Scientist: The target is a DUF433 domain-containing protein from unclassified Acidobacteriota, possibly one domain of it: MSQATTTVPLSTDEAGVLRVAGTRVSLDSVIYAFLEGATPEEIAQAFPTLDLAAIYSVLGYYLQNRAEVEQYLEQRKVEREELRKEIESRFNPQGLRERLLARKNI

The starting design is an antibody Fv: VH: EVQLVQSGAEVKKPGESLRISCKGSGYLFIFYPIEWVRQMPGKGLEWMGDILLVNSVTNYSPSFQGHVTISADKSISTAYLQWSSLKASDTAMYYCARFNPRRKGPEAYWGQGTLVTVSS VL: DIVMTQTPLSLPVTPGEPASISCKSSQSLFFSEYGGYLLTWYLQKPGQSPQLLIYWASKRASGVPDRFSGSGSGTDFTLKISRVEAEDVGVYYCQNLRLTSRTFGQGTKLEIK

The two are predicted to dock like this:
Amino acid sequence: MSQATTTVPLSTDEAGVLRVAGTRVSLDSVIYAFLEGATPEEIAQAFPTLDLAAIYSVLGYYLQNRAEVEQYLEQRKVEREELRKEIESRFNPQGLRERLLARKNI
Amino acid sequence: EVQLVQSGAEVKKPGESLRISCKGSGYLFIFYPIEWVRQMPGKGLEWMGDILLVNSVTNYSPSFQGHVTISADKSISTAYLQWSSLKASDTAMYYCARFNPRRKGPEAYWGQGTLVTVSS
Amino acid sequence: DIVMTQTPLSLPVTPGEPASISCKSSQSLFFSEYGGYLLTWYLQKPGQSPQLLIYWASKRASGVPDRFSGSGSGTDFTLKISRVEAEDVGVYYCQNLRLTSRTFGQGTKLEIK
Repeated sequence: MSQATTTVPLSTDEAGVLRVAGTRVSLDSVIYAFLEGATPEEIAQAFPTLDLAAIYSVLGYYLQNRAEVEQYLEQRKVEREELRKEIESRFNPQGLRERLLARKNI
Repeated sequence: EVQLVQSGAEVKKPGESLRISCKGSGYLFIFYPIEWVRQMPGKGLEWMGDILLVNSVTNYSPSFQGHVTISADKSISTAYLQWSSLKASDTAMYYCARFNPRRKGPEAYWGQGTLVTVSS
Repeated sequence: DIVMTQTPLSLPVTPGEPASISCKSSQSLFFSEYGGYLLTWYLQKPGQSPQLLIYWASKRASGVPDRFSGSGSGTDFTLKISRVEAEDVGVYYCQNLRLTSRTFGQGTKLEIK
């Protein structure tokens, strides 16, 4: 008897982020935890909405498709840096600090 | 440099089967949904459905559910639209499209279209 | 399914005059991750594939003239052309960007009268 093909539990949200097993956990989080030395079991403890089967499936996919996944992760890194710069430009820490200090001088 | 290239025009008879294709190039094709869009002669754009190639998960518009099959071969970065039995009302231009969502400079890619003519 | 409703469906315009197209969605298109709205505007010129004009409801795509502008929030969106030119002839579509229902409006045919 032939074995049924299993699908990798990934989906793309409206922002273009790959999410794992219908949860809010990103592919980024799982892969970076793995690359930092976490076992699949430790990843499951860190992300309790994921079951171990989903984590093993995603890691297996990554190991078989490293170039494509790493290209995706690099694009994601660029997007995160752009967001960080936008937030910093909107929320000037110097201006906020000065406003708070001005309120103390009554 | 990113392109969606569709298969050529088709002339078919009612009752025949057909599969048309959309091949992506120059990017991470399998991680973003590929949409199929119908445009009947003189009519507007109709979203038919999409597929995420990495896992072949499809979504269909209710109007097209059960009428067509959307599929893919991720090894060659290709999505397909298929009919098991064509009708004259299937005569239309068919586009594939991909919207690449980004915070700045999102991109929309459209295939050139595949004209399908179904007549006796 | 999200229903997208465009008005008007036909828009004859004198060259040099403004034009305005309305698009209404049956559900809010707000997307908190971008702080914006999941709505695009396309122009399909005669004999061509659609081309992107406006994304996130209000931002012009690369190469789109500044006479095109988008606005709106929630469920109500507007595309404006400040001075219509002959090259603007074609059919304008709004599309929502929700992943499970990426439906189009009916289209607005812009013609020079």

With each chain numbered sequentially, how does it sit?

Colleague: The structures and outcomes here are all computed, not measured. VH Leu28 and Phe31 rest against a helical face around target Tyr72, while VH Leu52 and Asn55 meet the strand at target Leu10 to Thr12. VH Pro101 and VL Phe31, Tyr34 and Leu99 gather around the target's Glu14–Ala15 loop, and VH Arg102 forms a salt bridge with target Glu79.

Scientist: What about threonine in place of VH Phe31, with isoleucine in place of VH Arg102?

Colleague: That candidate ranks far lower than the starting design, our reference, and has no reliable pose. It gives up both the ring's packing on target Leu18, Tyr61, Glu68, Val69 and Tyr72 and the salt bridge to Glu79. Either loss could be responsible.

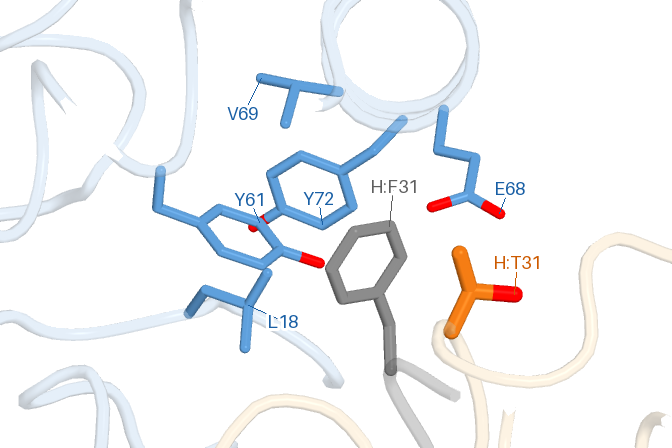
Threonine in place of VH Phe31, laid onto the earlier pose by target Leu18, Tyr61 and Tyr72, with the old side chain gray, the new orange and target residues blue. In every panel, a dashed line is a polar contact in that particular model; some don't hold up in repeat predictions, and the text doesn't count them.

Scientist: And tyrosine in place of VL Phe31, in CDR-L1?

Colleague: It scores about level, so the reference stays. The ring still packs on target Glu14 and Ala15 and adds a hydrogen bond to Asp13. VL Tyr34 loses its bond to the target Ala15 backbone, however, so the changes may cancel.

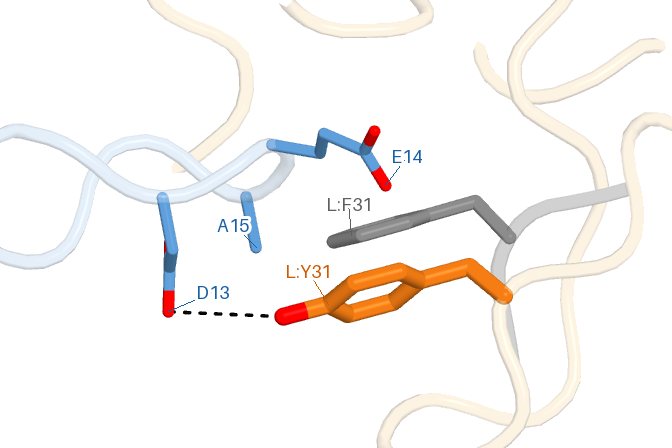
Tyrosine in place of VL Phe31, beside target Asp13, Glu14 and Ala15.

Scientist: What does tyrosine in place of VL Leu99, in CDR-L3, do?

Colleague: The modelled interface deteriorates sharply. The leucine lies against target Thr12, Asp13 and Glu14, whereas the tyrosine candidate finds no dependable pose. A longer, rigid ring may not fit there.

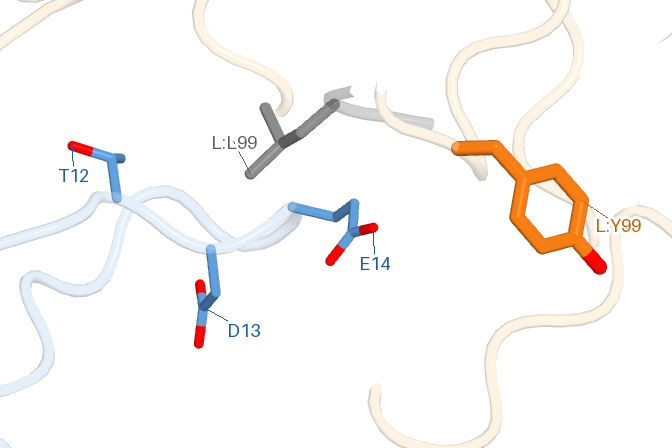
Tyrosine in place of VL Leu99, laid onto the earlier pose by target Thr12, Asp13 and Glu14.

Scientist: How does glutamate in place of VH Leu52, in CDR-H2, fare?

Colleague: It ranks lower. Leucine covers target Ser11 and Thr12, and with glutamate the docking is uncertain. Burying a charge against that uncharged stretch of strand is probably costly.

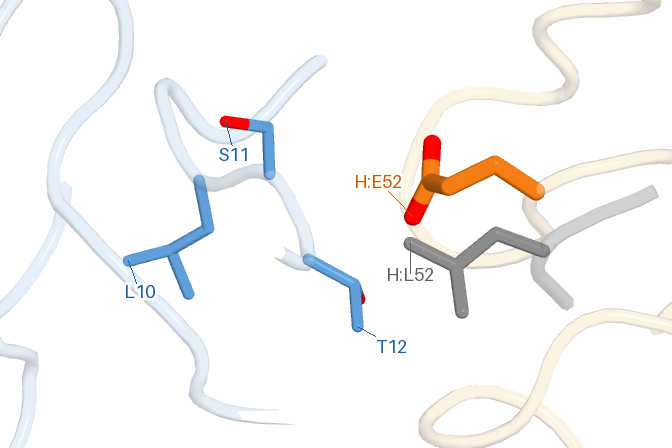
Glutamate in place of VH Leu52, near target Leu10, Ser11 and Thr12.

Scientist: And glycine in place of VH Asn100, in CDR-H3?

Colleague: Predicted affinity decreases greatly, and no trustworthy pose emerges. The asparagine has no steady target contact, so contacts don't explain this. Glycine may loosen the loop.

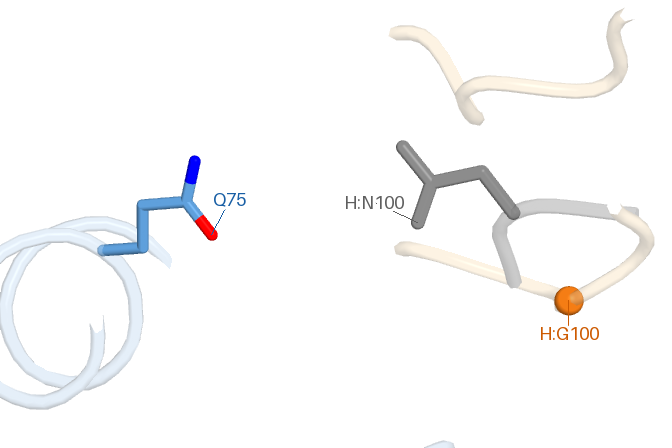
Glycine in place of VH Asn100, with target Gln75.

Scientist: What about arginine in place of VH Lys104, in the same loop?

Colleague: The modelled interface improves greatly, making this the new reference. The lysine has no lasting contact, but arginine hydrogen-bonds to the backbone of target Glu14. Its guanidinium offers more donors over a wider reach, which plausibly suits an exposed loop backbone.

The pose also shifts. VH Asn100 now bonds to target Glu79, VH Arg102 bonds to the Gly16 backbone, and VH Val54 reaches Leu18. Some packing goes, including VH Phe31 on target Tyr61.

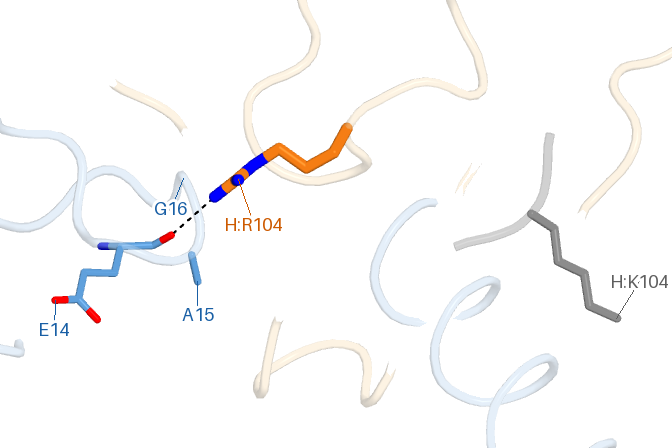
Arginine in place of VH Lys104 by target Glu14, Ala15 and Gly16, with the old binder laid onto the new pose.

Scientist: Next door, what about threonine in place of VH Gly105?

Colleague: It scores far below the new reference. Neither residue steadily touches the target, yet VH Arg102 loses its bond to target Gly16, and VH Leu28 leaves Gln75. The loop may need a backbone shape that glycine adopts more easily.

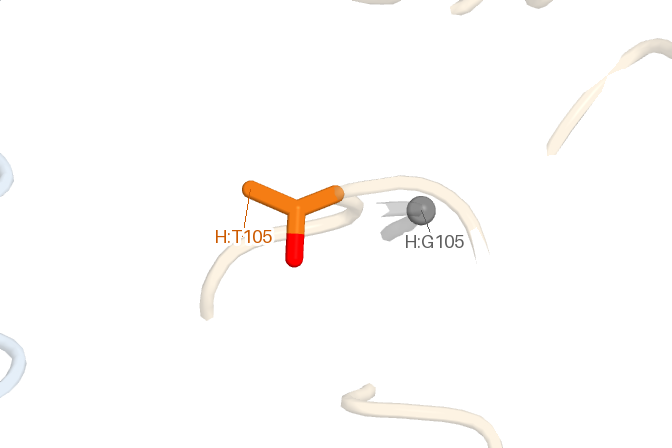
Threonine in place of VH Gly105, with no target residue close enough to draw.

Scientist: And glycine in place of VH Pro101, with glutamate in place of VL Gly35?

Colleague: The pair is predicted to impair binding severely, with no settled pose. The proline rests on target Gly16, and VL Gly35 only grazes Arg90. A floppier CDR-H3 or the added charge could be the cause.

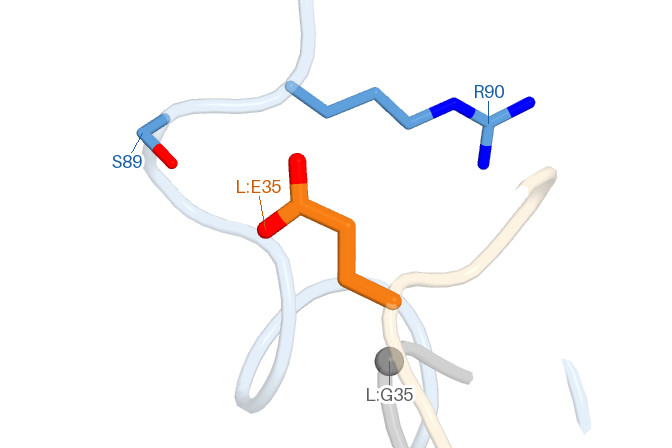
Glutamate in place of VL Gly35, near target Ser89 and Arg90.

Scientist: How about leucine in place of VH Val54, in CDR-H2?

Colleague: It ranks much lower. Valine packs on target Leu18 and Tyr61, while leucine packs on Leu10 and Leu18, and VH Phe31 loses target Val69. Both are hydrophobic, so I suspect the extra bulk disturbs the neighboring fit.

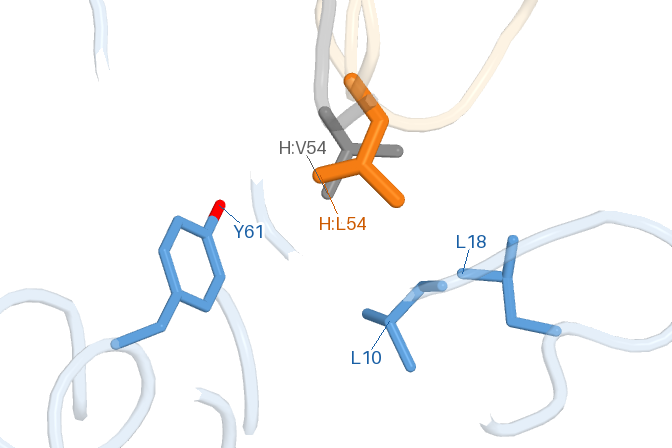
Leucine in place of VH Val54, among target Leu10, Leu18 and Tyr61.

Scientist: What about tyrosine in place of VL Phe31, with arginine in place of VL Gly36?

Colleague: Predicted affinity decreases steeply. In the reference, the phenylalanine touches target Ala15 and the glycine has no stable partner. The candidate cannot be placed with confidence, so contacts cannot apportion the loss.

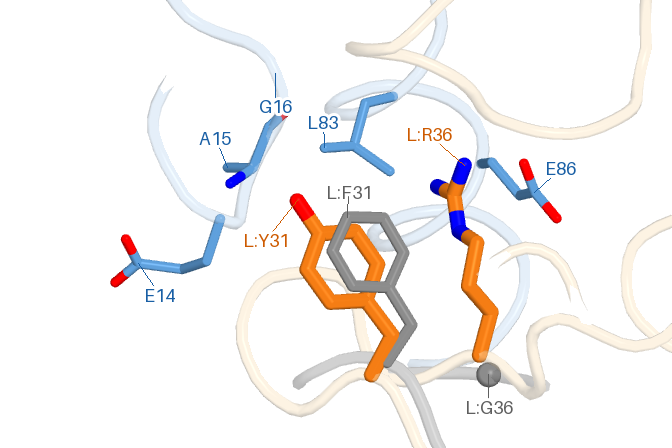
Tyrosine in place of VL Phe31 and arginine in place of VL Gly36, near target Glu14, Ala15, Leu83 and Glu86.

Scientist: And glutamate in place of VL Gly35 by itself?

Colleague: The modelled interface deteriorates markedly. Although glycine brushes target Arg90, glutamate forms no steady contact with it. VH Arg103 gains a salt bridge to target Glu86, but VH Arg102 loses its Gly16 bond. The nearby acidic helix may disfavor another negative charge, or the loop may need glycine.

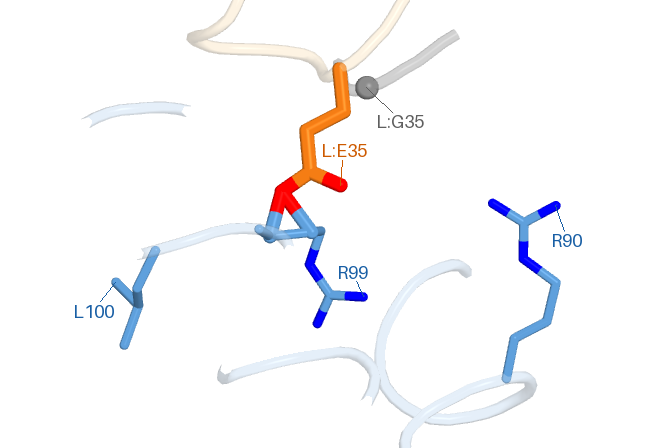
Glutamate in place of VL Gly35, with target Arg90, Arg99 and Leu100.

Scientist: What happens with tyrosine in place of both VH Leu52 and VL Lys59?

Colleague: That candidate scores far below the reference and has no convincing pose. The leucine lightly touches target Thr12 and Leu18, and the lysine, in CDR-L2, pairs with Glu86. Crowding the strand and removing a salt bridge are both possible causes.

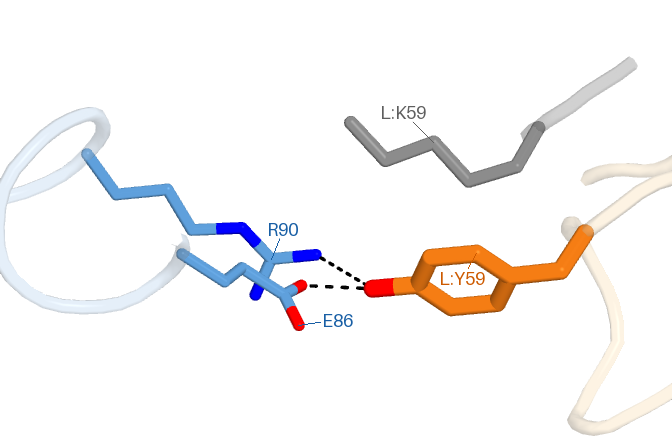
Tyrosine in place of VL Lys59, near target Glu86 and Arg90.

Scientist: And glutamate in place of VL Gly35, with arginine in place of VL Thr100?

Colleague: It ranks lower. VL Glu35 now makes a backbone hydrogen bond with target Arg90 and packs on Phe91, but forms no salt bridge. Neither residue at VL position 100 holds the target, and VH Leu28 loses target Gln75. The drop is smaller than with glutamate alone, perhaps because arginine offsets its charge.

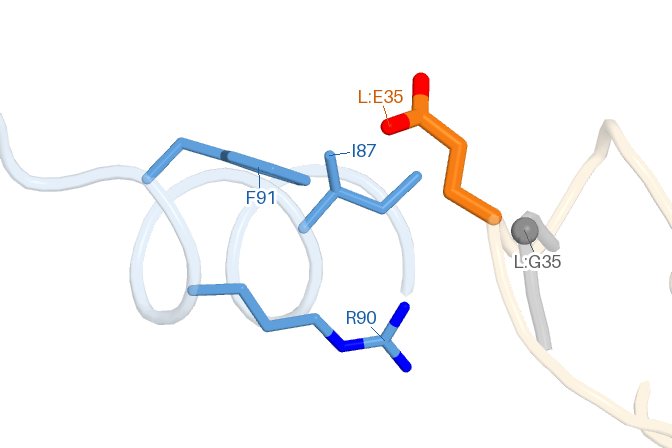
Glutamate in place of VL Gly35, by target Ile87, Arg90 and Phe91.

Scientist: How about tyrosine in place of VL Phe31, with glutamate in place of VL Gly35?

Colleague: This is predicted to impair binding heavily. Like the residues they replace, tyrosine packs on target Ala15 and glutamate just skims Arg90. VH Arg103 gains the Glu86 bridge, while VH Leu28 and Arg102 lose target Gln75 and Val17, respectively. Glutamate alone gives a similar outcome, so it may be the main cause.

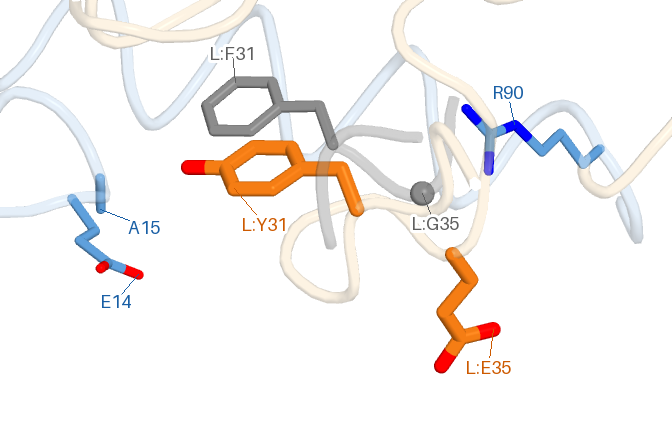
Tyrosine in place of VL Phe31 and glutamate in place of VL Gly35, with target Glu14, Ala15 and Arg90.

Scientist: What about asparagine in place of VH Phe31, with leucine in place of VL Phe31?

Colleague: Predicted affinity increases, and both replacements enter the reference. The VH ring packs on target Leu18, Glu68, Val69 and Tyr72. Asparagine keeps Glu68, bonds to its backbone and also bonds to Gln71, which seems to suit the helix's polar side. VL Leu31 touches target Glu14 as well as Ala15.

VH Leu28 moves from target Tyr72 and Gln75 to Ala67. VH Arg102 takes up those vacated residues and releases its Gly16 bond, so that bond is apparently dispensable. Neither replacement can be credited alone.

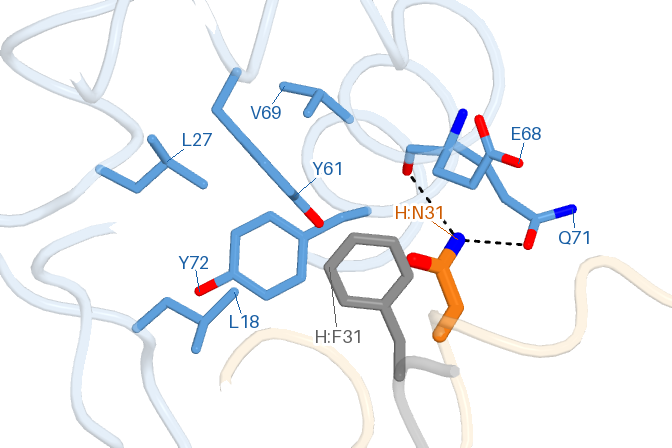
Asparagine in place of VH Phe31, near target Leu18, Glu68, Gln71 and Tyr72.

Scientist: And phenylalanine in place of VH Pro101?

Colleague: It ranks far lower than that reference. Proline sits lightly by target Ala15 and Gly16, whereas the ring packs on Ala15 and the pose shifts. VH Tyr27 gains target Glu68 and Gln71, but VH Leu28 loses Ala67 and Glu68, and VH Asn31 loses its Glu68 backbone bond. The bulk seems to push the binder out of register.

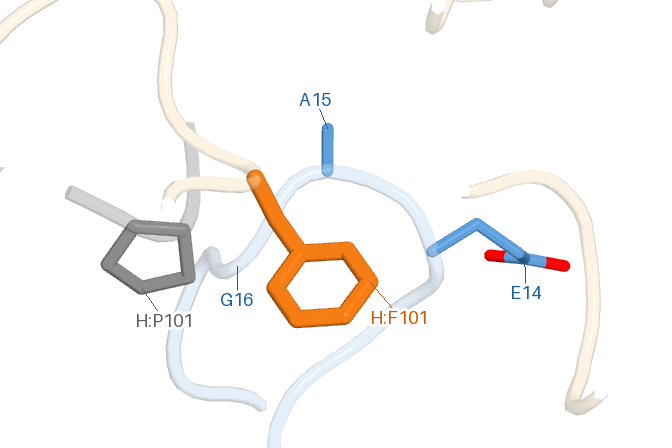
Phenylalanine in place of VH Pro101, beside target Glu14, Ala15 and Gly16.

Scientist: What does tyrosine in place of VH Asn31 do?

Colleague: The modelled interface deteriorates drastically, leaving no credible pose. Tyrosine probably cannot reproduce the short amide's bonds to target Glu68 and Gln71. Phenylalanine fits here in earlier references, so ring size alone is an incomplete explanation.

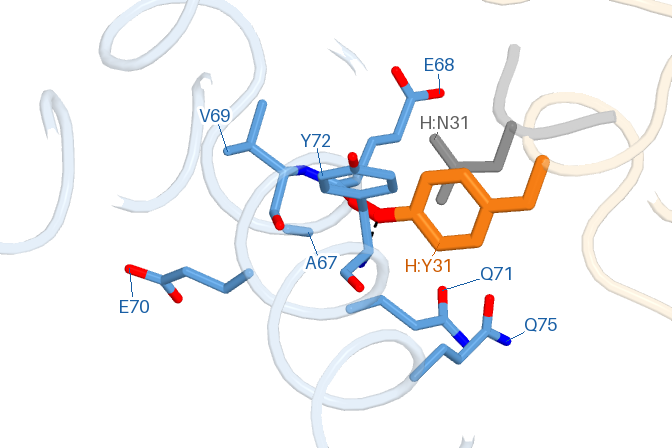
Tyrosine in place of VH Asn31, by target Glu68, Gln71 and Tyr72.

Scientist: And arginine in place of VL Gly36 by itself?

Colleague: It is predicted to improve binding and becomes the reference. Where glycine has no steady contact, arginine forms salt bridges with target Glu82 and Glu86, a helical turn apart. VL Tyr34 regains its bond to the Ala15 backbone, though VL Lys59 loses target Glu86 and VL Leu31 loses Glu14. The same arginine ranks far lower alongside VL Tyr31 in an earlier reference, so its benefit seems to depend on context.

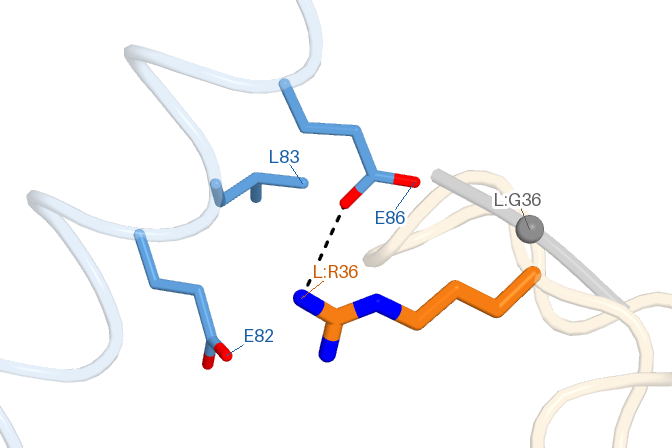
Arginine in place of VL Gly36, by target Glu82, Leu83 and Glu86.

Scientist: Which design ranks highest overall?

Colleague: That one, carrying VH Asn31 and Arg104 with VL Leu31 and Arg36. It scores far above the start, with a confidently predicted interface: VH: EVQLVQSGAEVKKPGESLRISCKGSGYLFINYPIEWVRQMPGKGLEWMGDILLVNSVTNYSPSFQGHVTISADKSISTAYLQWSSLKASDTAMYYCARFNPRRRGPEAYWGQGTLVTVSS VL: DIVMTQTPLSLPVTPGEPASISCKSSQSLFLSEYGRYLLTWYLQKPGQSPQLLIYWASKRASGVPDRFSGSGSGTDFTLKISRVEAEDVGVYYCQNLRLTSRTFGQGTKLEIK

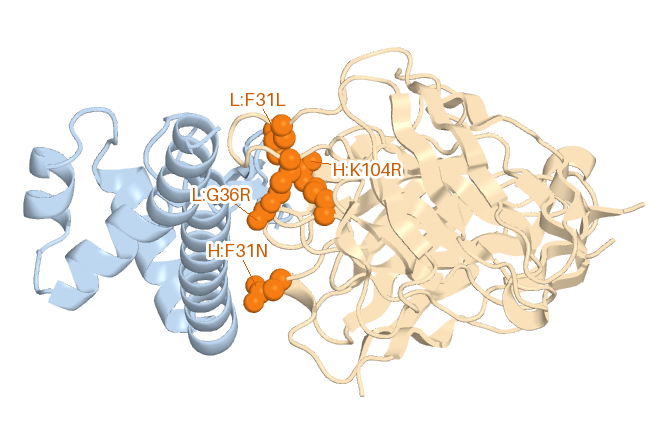
The final complex, with the target pale blue, the binder pale orange and side chains that differ from the start as orange spheres.

Scientist: So what does this target want from a binder?

Colleague: The predictions favor long, positive side chains along its acidic helix, with VH Arg102 at target Glu79, VH Arg103 at Glu82, and VL Arg36 at Glu82 and Glu86. They also favor hydrogen bonds to exposed backbone: VH Arg104 to target Glu14, VL Tyr34 to Ala15, and VH Asn55 to Leu10. Modest aliphatic residues, VH Leu52 and Val54, suit the strands around target Thr12, Leu10 and Leu18. A short amide at VH position 31 suits target Glu68 and Gln71, at least alongside VL Leu31.

They disfavor extra bulk at VH positions 54 and 101 or VL position 99, tyrosine in place of VH Asn31, and glutamate at VH position 52 or VL position 35. They also favor keeping VH Asn100 and Gly105, since residues with little direct contact may still hold CDR-H3 in shape.